# Nanobody substitutions against a DUF1064 domain-containing protein

The target, a DUF1064 domain-containing protein from Planctomycetia: MNATEKRFEQNVLWTLKAAGEVKSWRYEAVKFRLANNTFYTPDFMVNRADGLVEFVDVKGSGGWEQHTRIKIKVCAEQYPEFVFAGYTEARGSRNRGEFNREEF

The starting nanobody, numbered sequentially like the target: QVQLQESGGGLVQAGGSLRLSCAASGSDFSFDPMGWYRQAPGKQREFVAISNPSGTYYAGSVKGRFTISRDNAKNTVYLQMNSLEPEDTAVYYCNVVADFKQYWGQGTQVTVSA

Predicted structure:
């Protein structure tokens, strides 16, 4: 788990659990096969309080690599029973630890 | 050494207001969750509010009545408590989550009389 993922766990997941919006989570719990020799491992599997399972990928302020975004989109289409989201850490040293959510 | 010092507690009549402060020292917590929990006699400690870089979060029982804010230059978090009810009577604890650890203050008593 890298520093950005640790800040996400501390600042987002712990807060949402305290607020009763998240029940639990696991780091890199699931590996999705999208095609022959093509896989996607979300950073977190999140058990939401509303009963939905959300898979999360976390990215620093440098943005998403194009192949990662494509994999998430493909995975979200193949598994409509799950929620797929990406969180990006806000740019700039004053915004460290702030994360913005995008649903796929 | 991280230290958290709460202030602003006291005795107030129902419908009244109080403002709690928590001054942190020993580190800069601008990028970390800071918040408030409370413990009433005979009950478990419960979540009240958290401020982090992404926003603010409230327990359902205090939403609309309490407002958390922070002043990162002073390394301080505040809890404005309005429309207080006897059920809000508790020891209020400041909390910071930093370096994957939780830090707690010693607490400040809030007593709301009917």
């Amino acid at each position: 788990m890298n520093a950005t993922e640790k800040r996400f766990e501390q600042n987002v997941l712990w807060t949402l659990k305290a607020a009763g919006e998240v029940k639990s989570w696991r780091y890199e719990a699931v590996k999705f096969r999208l095609a022959n020799n093509t896989f996607y491992t979300p950073d977190f599997m999140v058990n939401r309080a509303d009963g939905l399972v959300e898979f999360v990928d976390v990215k620093g302020s440098g943005g998403w690599e194009q192949h990662t975004r494509i994999k998430i989109k493909v995975c979200a289409e193949q598994y409509p029973e799950f929620v797929f989201a990406g969180y990006t850490e806000a740019r700039g040293s004053r915004n460290r630890g702030e994360f913005n959510r995008e649903e796929f | 050494q991280v230290q958290l010092q709460e202030s602003g507690g006291g005795l107030v009549q129902a419908g009244g207001s109080l403002r709690l402060s928590c001054a942190a020292s020993g580190s800069d917590f601008s990028f970390d969750p800071m918040g408030w929990y409370r413990q009433a006699p005979g009950k478990q400690r419960e979540f009240v509010a958290i401020s982090n870089p992404s926003g603010t979060y409230y327990a359902g029982s205090v939403k609309g009545r309490f407002t958390i804010s922070r002043d990162n230059a002073k390394n301080t978090v505040y809890l404005q408590m309005n429309s207080l009810e006897p059920e809000d009577t508790a020891v209020y604890y400041c909390n910071v989550v930093a370096d994957f650890k939780q830090y707690w203050g010693q607490g400040t008593q809030v007593t709301v009389s009917a």

All structures and binding effects here are computed, so however plausible, they are predictions and not measurements.

## Pro33→Leu and Phe100→Thr

With the starting nanobody as the reference, what do Pro33→Leu in CDR1 and Phe100→Thr in CDR3 do?

Predicted binding is reduced. In the reference, Pro33 rests against the target's helical Gln10 and Asn11, and Phe100 against its Lys6. The candidate cannot be placed reliably, so its contacts are unknown. Losing either proline's rigidity or the aromatic surface could be responsible.

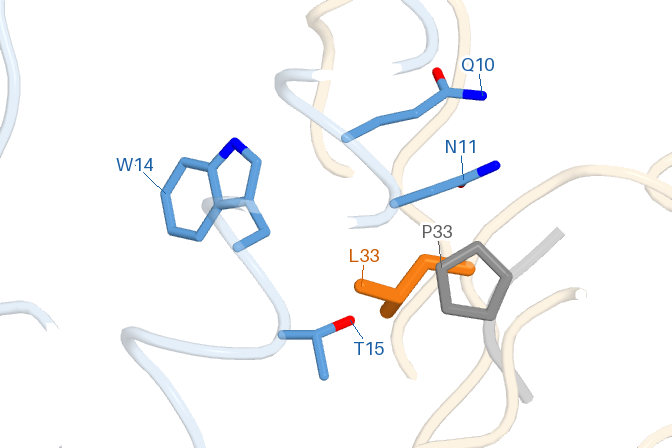
Pro33→Leu near target Gln10 and Asn11, with the old side chain gray, the new one orange and target residues blue. Throughout, dashed lines are the polar contacts of just the one model drawn; some don't hold up in repeat predictions, and the text doesn't count them.

## Pro33→Asn, Pro53→Asp and Gln102→Met

How does the nanobody fare with Pro33→Asn, Pro53→Asp in CDR2 and Gln102→Met in CDR3?

It is expected to be a much weaker binder, with no dependable pose. The reference's Pro53 lies against the target's loop residues Gly97 and Glu98, and Gln102 against its Trp14. Aspartate might repel Glu98, and replacing both prolines may loosen the binding loops.

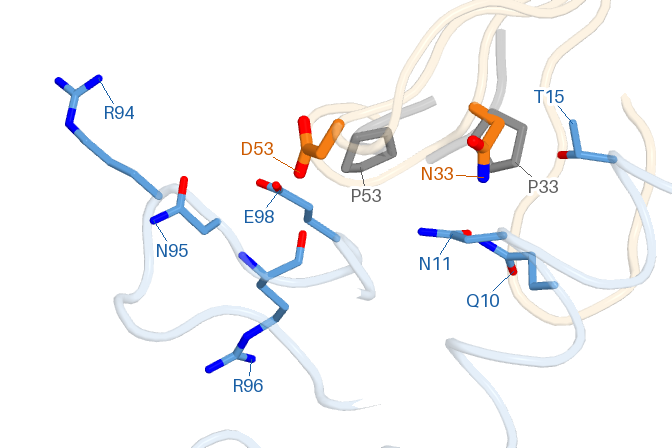
Pro33→Asn and Pro53→Asp overlaid on the reference pose, near target Gln10, Asn11 and Glu98.

## Pro33→Gln, Asp99→Gln and Phe100→Gln

What follows from Pro33→Gln together with Asp99→Gln and Phe100→Gln in CDR3?

The candidate is a poorer predicted binder, and its placement is uncertain. Asp99 only grazes the target's Gln10, so the likelier losses are Pro33's fit against the helix and Phe100's contact with Lys6. Flexible, polar glutamine may imitate neither ring well.

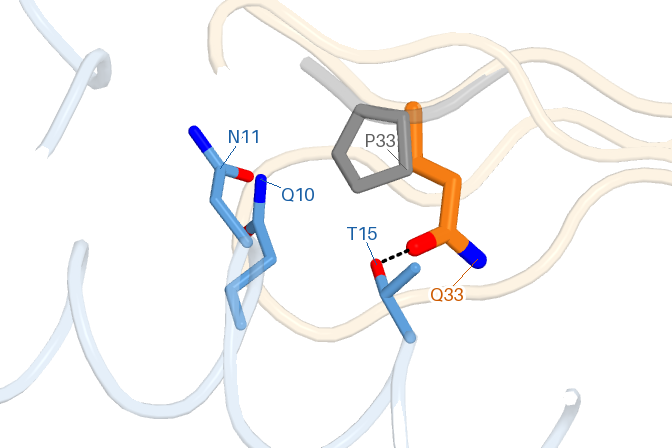
Pro33→Gln beside target Gln10, Asn11 and Thr15.

## Ile50→Asn, Val97→Pro and Gln102→Leu

What is the effect of Ile50→Asn in CDR2 with Val97→Pro and Gln102→Leu in CDR3?

These substitutions are predicted to diminish binding, and no trustworthy pose emerges. The reference's Ile50 gives the target's Thr15 a nonpolar neighbor, while Val97 touches its Gln10 and hydrogen-bonds to it through the backbone. Asparagine is more polar and proline lacks a backbone NH, so either could disturb the interface, as could leucine beside the target's Trp14.

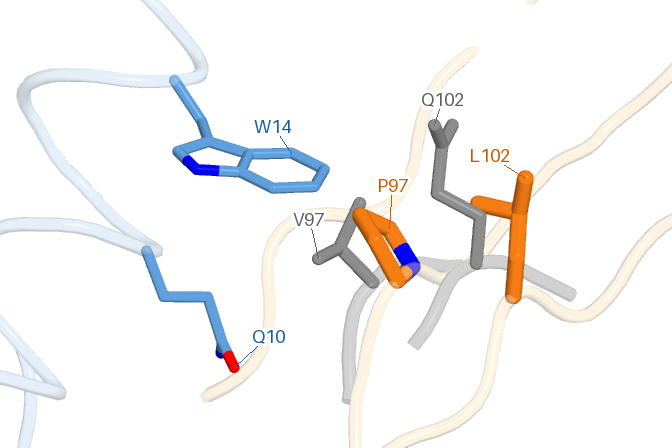
Val97→Pro and Gln102→Leu overlaid on the reference pose, near target Gln10 and Trp14.

## Phe31→Ser and Pro53→Leu

How do Phe31→Ser in CDR1 and Pro53→Leu affect the nanobody?

Predicted binding is sharply reduced. The reference's Phe31 leans on the target's Arg96 and makes a backbone hydrogen bond to its Asn11. Serine cannot supply that broad surface, and leucine may fit the target loop less well than Pro53. Without a reliable pose, both explanations are tentative.

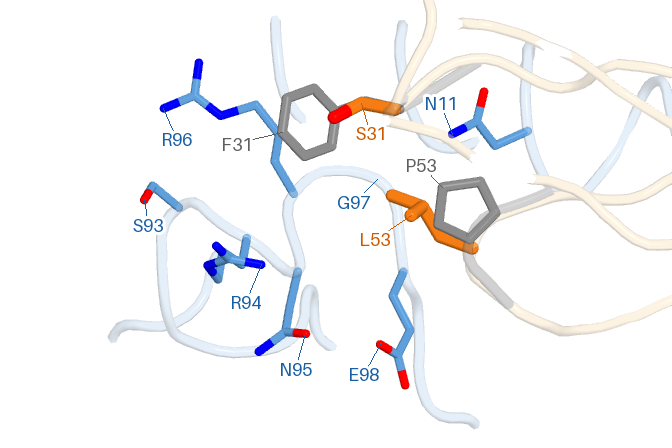
Phe31→Ser and Pro53→Leu overlaid on the reference pose, near target Asn11, Arg96, Gly97 and Glu98.

## Pro33→Gly, Pro53→Ile and Asp99→Pro

What happens with Pro33→Gly, Pro53→Ile and Asp99→Pro?

The result is a far poorer predicted binder whose pose is unresolved. Glycine removes the ring that meets the target's Gln10 and Asn11, isoleucine adds branching beside its Gly97, and the new proline constrains CDR3. Any of these could alter loop shape.

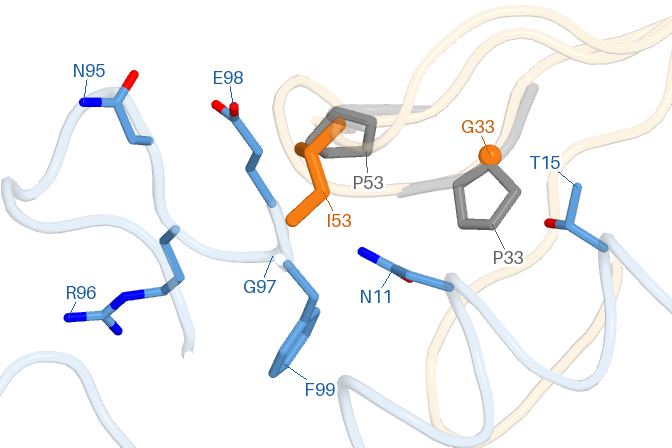
Pro33→Gly and Pro53→Ile overlaid on the reference pose, near target Asn11, Gly97 and Glu98.

## Tyr57→Thr and Ala98→Arg

How does Tyr57→Thr in CDR2 combine with Ala98→Arg in CDR3?

The candidate is expected to be a weaker binder. The reference's Tyr57 covers the target's Thr15 and Leu16, whereas Ala98 only brushes its Gln10. One side chain shrinks and the other gains bulk and charge, but with no credible pose the cause stays open.

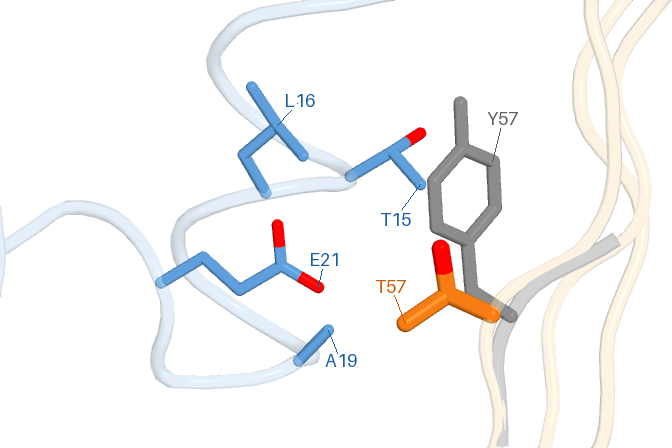
Tyr57→Thr overlaid on the reference pose, near target Thr15, Leu16 and Ala19.

## Phe31→Tyr and Pro53→Gly

What comes of pairing Phe31→Tyr with Pro53→Gly?

The pair is predicted to diminish binding, and the model cannot settle on a pose. Tyrosine retains an aromatic ring that could meet the target's Arg96, but glycine gives up Pro53's stiffness and its surface against Gly97 and Glu98. That seems the likelier cause, though the added hydroxyl is not ruled out.

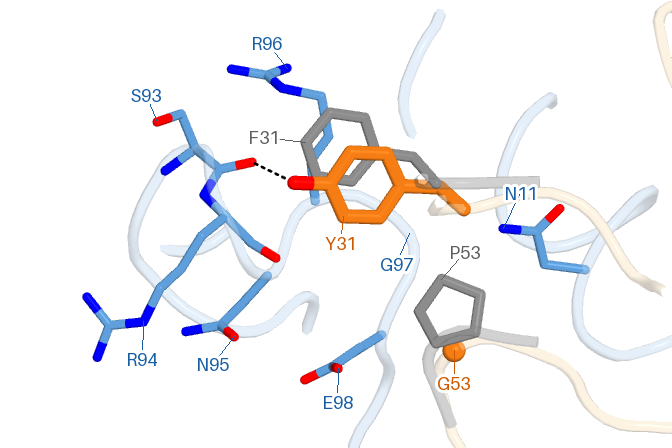
Phe31→Tyr and Pro53→Gly near target Arg96, Gly97 and Glu98.

## Asn52→Ser and Val97→Arg

What do Asn52→Ser in CDR2 and Val97→Arg do?

They are predicted to boost binding greatly, and this candidate becomes the reference. Ser52 keeps asparagine's hydrogen bond to the backbone of the target's Asn11, and touches Thr15 without hydrogen-bonding to it. Arg97 lacks valine's backbone bond to the target's Gln10 in this model, but still touches that residue and reaches Trp14, whose ring suits a long, cationic side chain.

Elsewhere, Pro53 gains contact with the target's Asn11, Tyr57 with Ala19, and Ser54 bonds to the Gly97 backbone. The smaller serine may let CDR2 settle closer, although neither substitution can be credited alone.

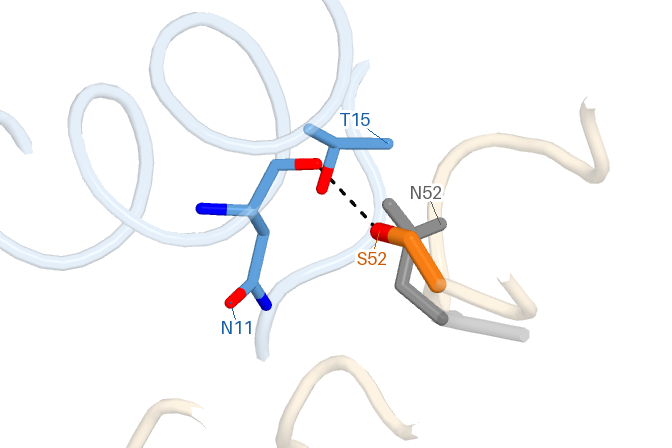
Asn52→Ser beside target Asn11 and Thr15.

## Tyr57→Val and Ala98→Asp

Against this new reference, how do Tyr57→Val and Ala98→Asp fare?

The candidate is expected to be a much weaker binder. Val57 keeps tyrosine's contacts with the target's Thr15 and Ala19 but not Leu16 or Glu21, and Asp98, like alanine, scarcely reaches Gln10. Phe100 shifts from the target's Lys6 to Glu9, while Phe31 loses Arg94 and Ser52 loses Thr15. These scattered changes suggest an altered fit without identifying its cause.

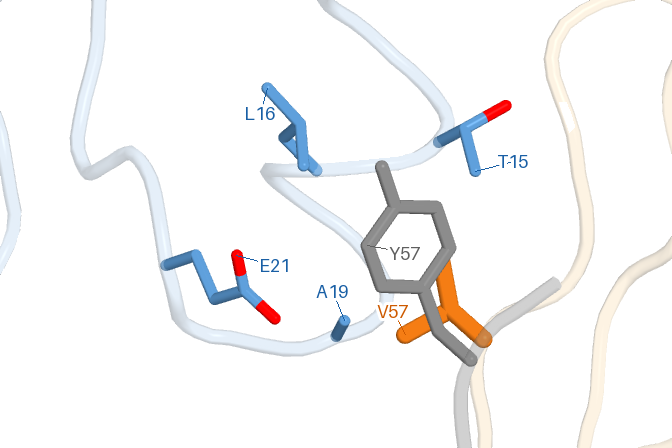
Tyr57→Val near target Thr15, Leu16, Ala19 and Glu21.

## Ser54→Leu, Tyr57→Lys and Ala98→Tyr

What is the effect of Ser54→Leu in CDR2 with Tyr57→Lys and Ala98→Tyr?

Predicted binding is greatly reduced. Leu54 trades serine's hydrogen bonds to the backbone of the target's Gly97 and Phe99 for contact with Thr15 and Leu16, and Ser52 loses its bond to Asn11. Lys57 leaves Thr15 and Leu16 but forms a salt bridge with the target's Glu21, Tyr98 stays peripheral, and Phe100 newly engages Gln10. These gains apparently cannot replace CDR2's bonds to the target backbone.

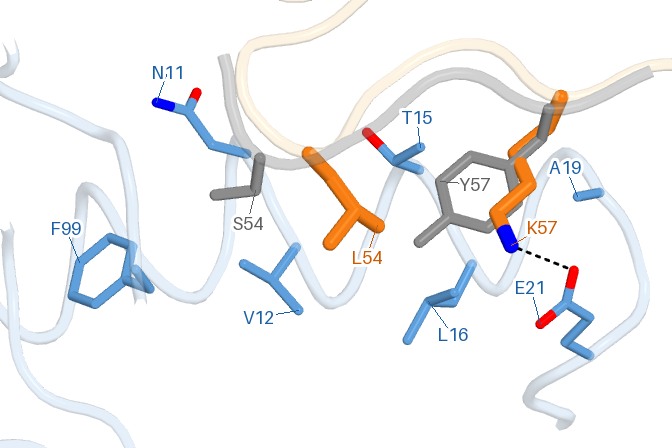
Ser54→Leu and Tyr57→Lys near target Thr15, Leu16, Glu21 and Phe99.

## Pro33→Tyr and Ser54→Ile

How does the nanobody respond to Pro33→Tyr and Ser54→Ile?

It becomes a far poorer predicted binder and cannot be positioned with confidence. Tyrosine may crowd the target's Gln10 and Asn11, where proline fits, and isoleucine has no hydroxyl to offer the backbone of its Gly97 and Phe99.

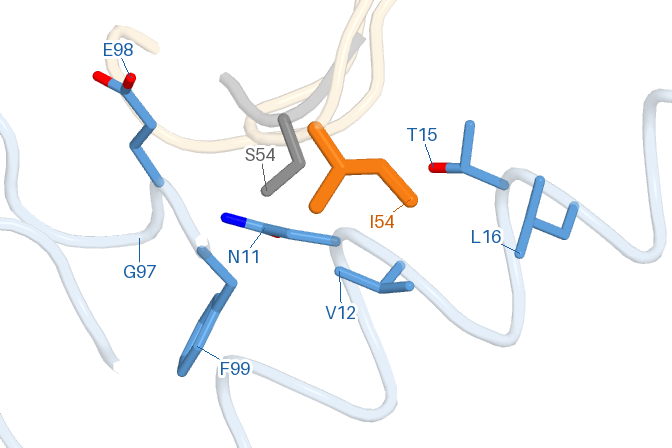
Ser54→Ile overlaid on the reference pose, near target Gly97 and Phe99.

## Tyr57→Val and Phe100→Asn

What happens when Tyr57→Val is paired with Phe100→Asn?

Predicted binding is improved, making this the reference. Val57 again retains only the target's Thr15 and Ala19, small residues that suit a compact nonpolar partner. Asn100 gives up Lys6 and just skims the target's Glu9 and Gln10, while Ser52 loses contact with Thr15.

The contacts do not explain the gain, but neither aromatic ring appears essential. The earlier Val57 candidate has Asp98 and Phe100, so the different outcomes trace to those accompanying positions.

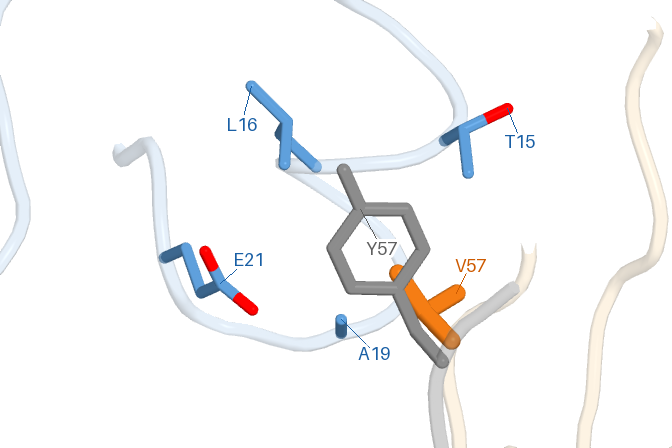
Tyr57→Val near target Thr15, Leu16, Ala19 and Glu21.

## Pro53→Met, Ser54→Lys and Arg97→Lys

What do Pro53→Met, Ser54→Lys and Arg97→Lys do together?

They are predicted to diminish binding severely, leaving the pose uncertain. Long, flexible residues replace the compact pair that meets the target's Asn11 and its Gly97 to Phe99 stretch. Lysine also keeps Arg97's charge but lacks its flat guanidinium group, which may matter beside the target's Gln10 and Trp14.

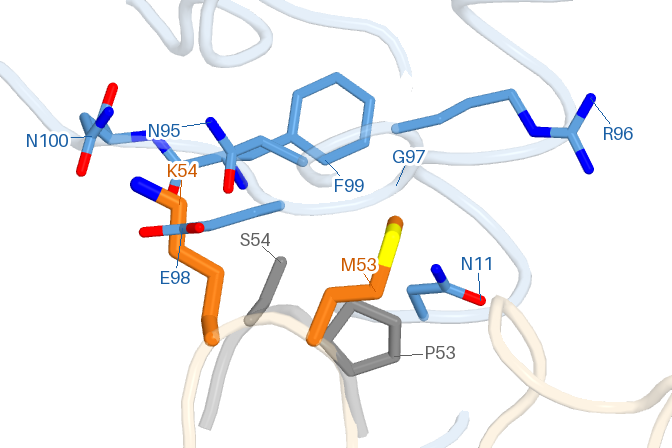
Pro53→Met and Ser54→Lys overlaid on the reference pose, near target Asn11, Gly97, Glu98 and Phe99.

## Asp32→Asn, Ala98→Asp and Asp99→Asn

How does Asp32→Asn in CDR1 combine with Ala98→Asp and Asp99→Asn?

The candidate is expected to be a stronger binder and takes over as the reference. Asn32 loses aspartate's hydrogen bond to the target's Gln10, but Phe31 gains one through its backbone. Asn99 preserves the backbone bond that Asp99 makes to Gln10 in the previous reference, and Asp98 remains marginal. Arg97 lets go of Gln10, and Pro53 of the target's Glu98.

Rearranged bonding or the removal of one net negative charge might help, though the contacts give no clear answer. Ala98→Asp also occurs in a much weaker predicted binder, so its effect may depend on its neighbors.

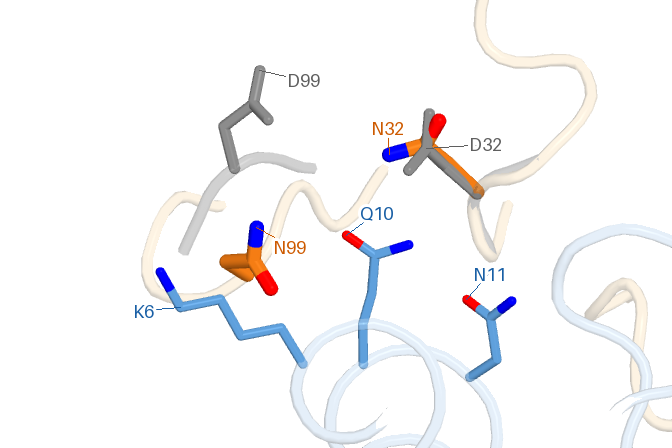
Asp32→Asn and Asp99→Asn near target Lys6, Gln10 and Asn11, with the earlier nanobody overlaid on the new pose.

## Ser54→Glu and Asn100→Tyr

What results from Ser54→Glu and Asn100→Tyr in the nanobody?

Predicted binding is heavily reduced, and no convincing pose is found. The reference's Ser54 hydrogen-bonds to the backbone of the target's Phe99, while its Asn100 hardly meets Trp14. Glutamate is longer and brings negative charge near the target's Glu98, making it the stronger suspect, though tyrosine may contribute.

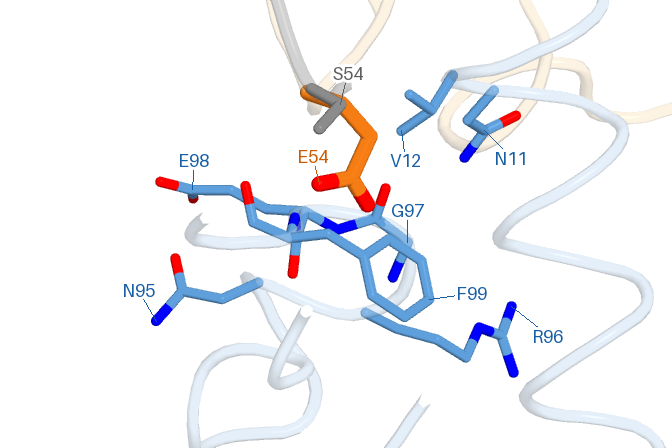
Ser54→Glu overlaid on the reference pose, near target Gly97, Glu98 and Phe99.

## Asn32→Pro and Ser52→Asp

How do Asn32→Pro and Ser52→Asp change the prediction?

The candidate is a much poorer predicted binder with no reliable placement. Asn32 has only slight contact with the target's Gln10 and Asn11, but proline could distort CDR1 next to Phe31. Unlike serine or asparagine, charged aspartate cannot donate a side-chain hydrogen bond to the target's Asn11 backbone.

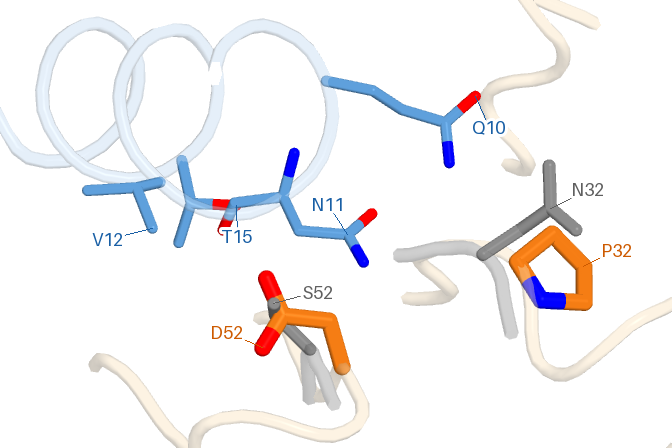
Asn32→Pro and Ser52→Asp overlaid on the reference pose, near target Gln10, Asn11 and Thr15.

## The resulting nanobody and what the target favors

The best design overall is the last reference: QVQLQESGGGLVQAGGSLRLSCAASGSDFSFNPMGWYRQAPGKQREFVAISSPSGTVYAGSVKGRFTISRDNAKNTVYLQMNSLEPEDTAVYYCNVRDNNKQYWGQGTQVTVSA

It carries Asp32→Asn, Asn52→Ser, Tyr57→Val, Val97→Arg, Ala98→Asp, Asp99→Asn and Phe100→Asn. It is expected to be a much stronger binder than the starting nanobody, and its interface is modelled with confidence.

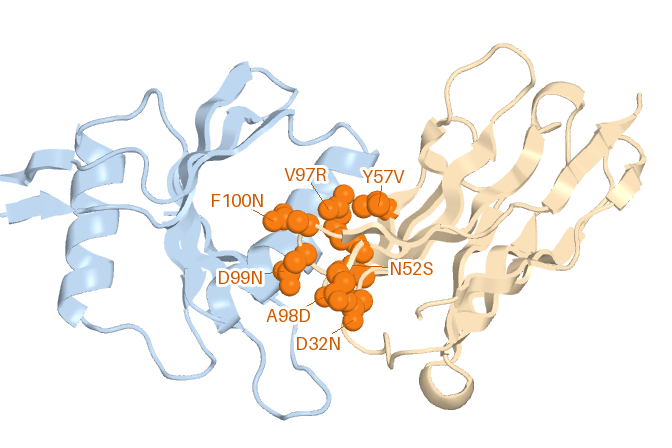
The final complex, with the target pale blue, the nanobody pale orange and the substituted side chains as orange spheres.

The predictions favor a binder that follows the target's helix from Gln10 to Ala19 and also meets its Arg96 to Phe99 stretch. Along the helix, they favor nonpolar support: Pro33 against the target's Gln10 and Asn11, Ile50 and Val57 against Thr15, and Val57 and framework Phe47 against the Ala18 and Ala19 patch. Long, cationic Arg97 suits the target's Trp14. The backbones of Phe31 and Asn99 hydrogen-bond to Gln10, and Phe31 also bonds to Asn11 while leaning on Arg96.

In CDR2, the predictions favor small hydrogen-bonding side chains at 52 and 54, reaching the backbone of the target's Asn11 and Phe99, with rigid Pro53 between them. They disfavor replacing Pro33 or Pro53, enlarging Ser54 or putting a charge at 52, since every such candidate is a poorer predicted binder. Because substitutions always come in groups, these preferences remain inferences, best supported where they recur with different partners.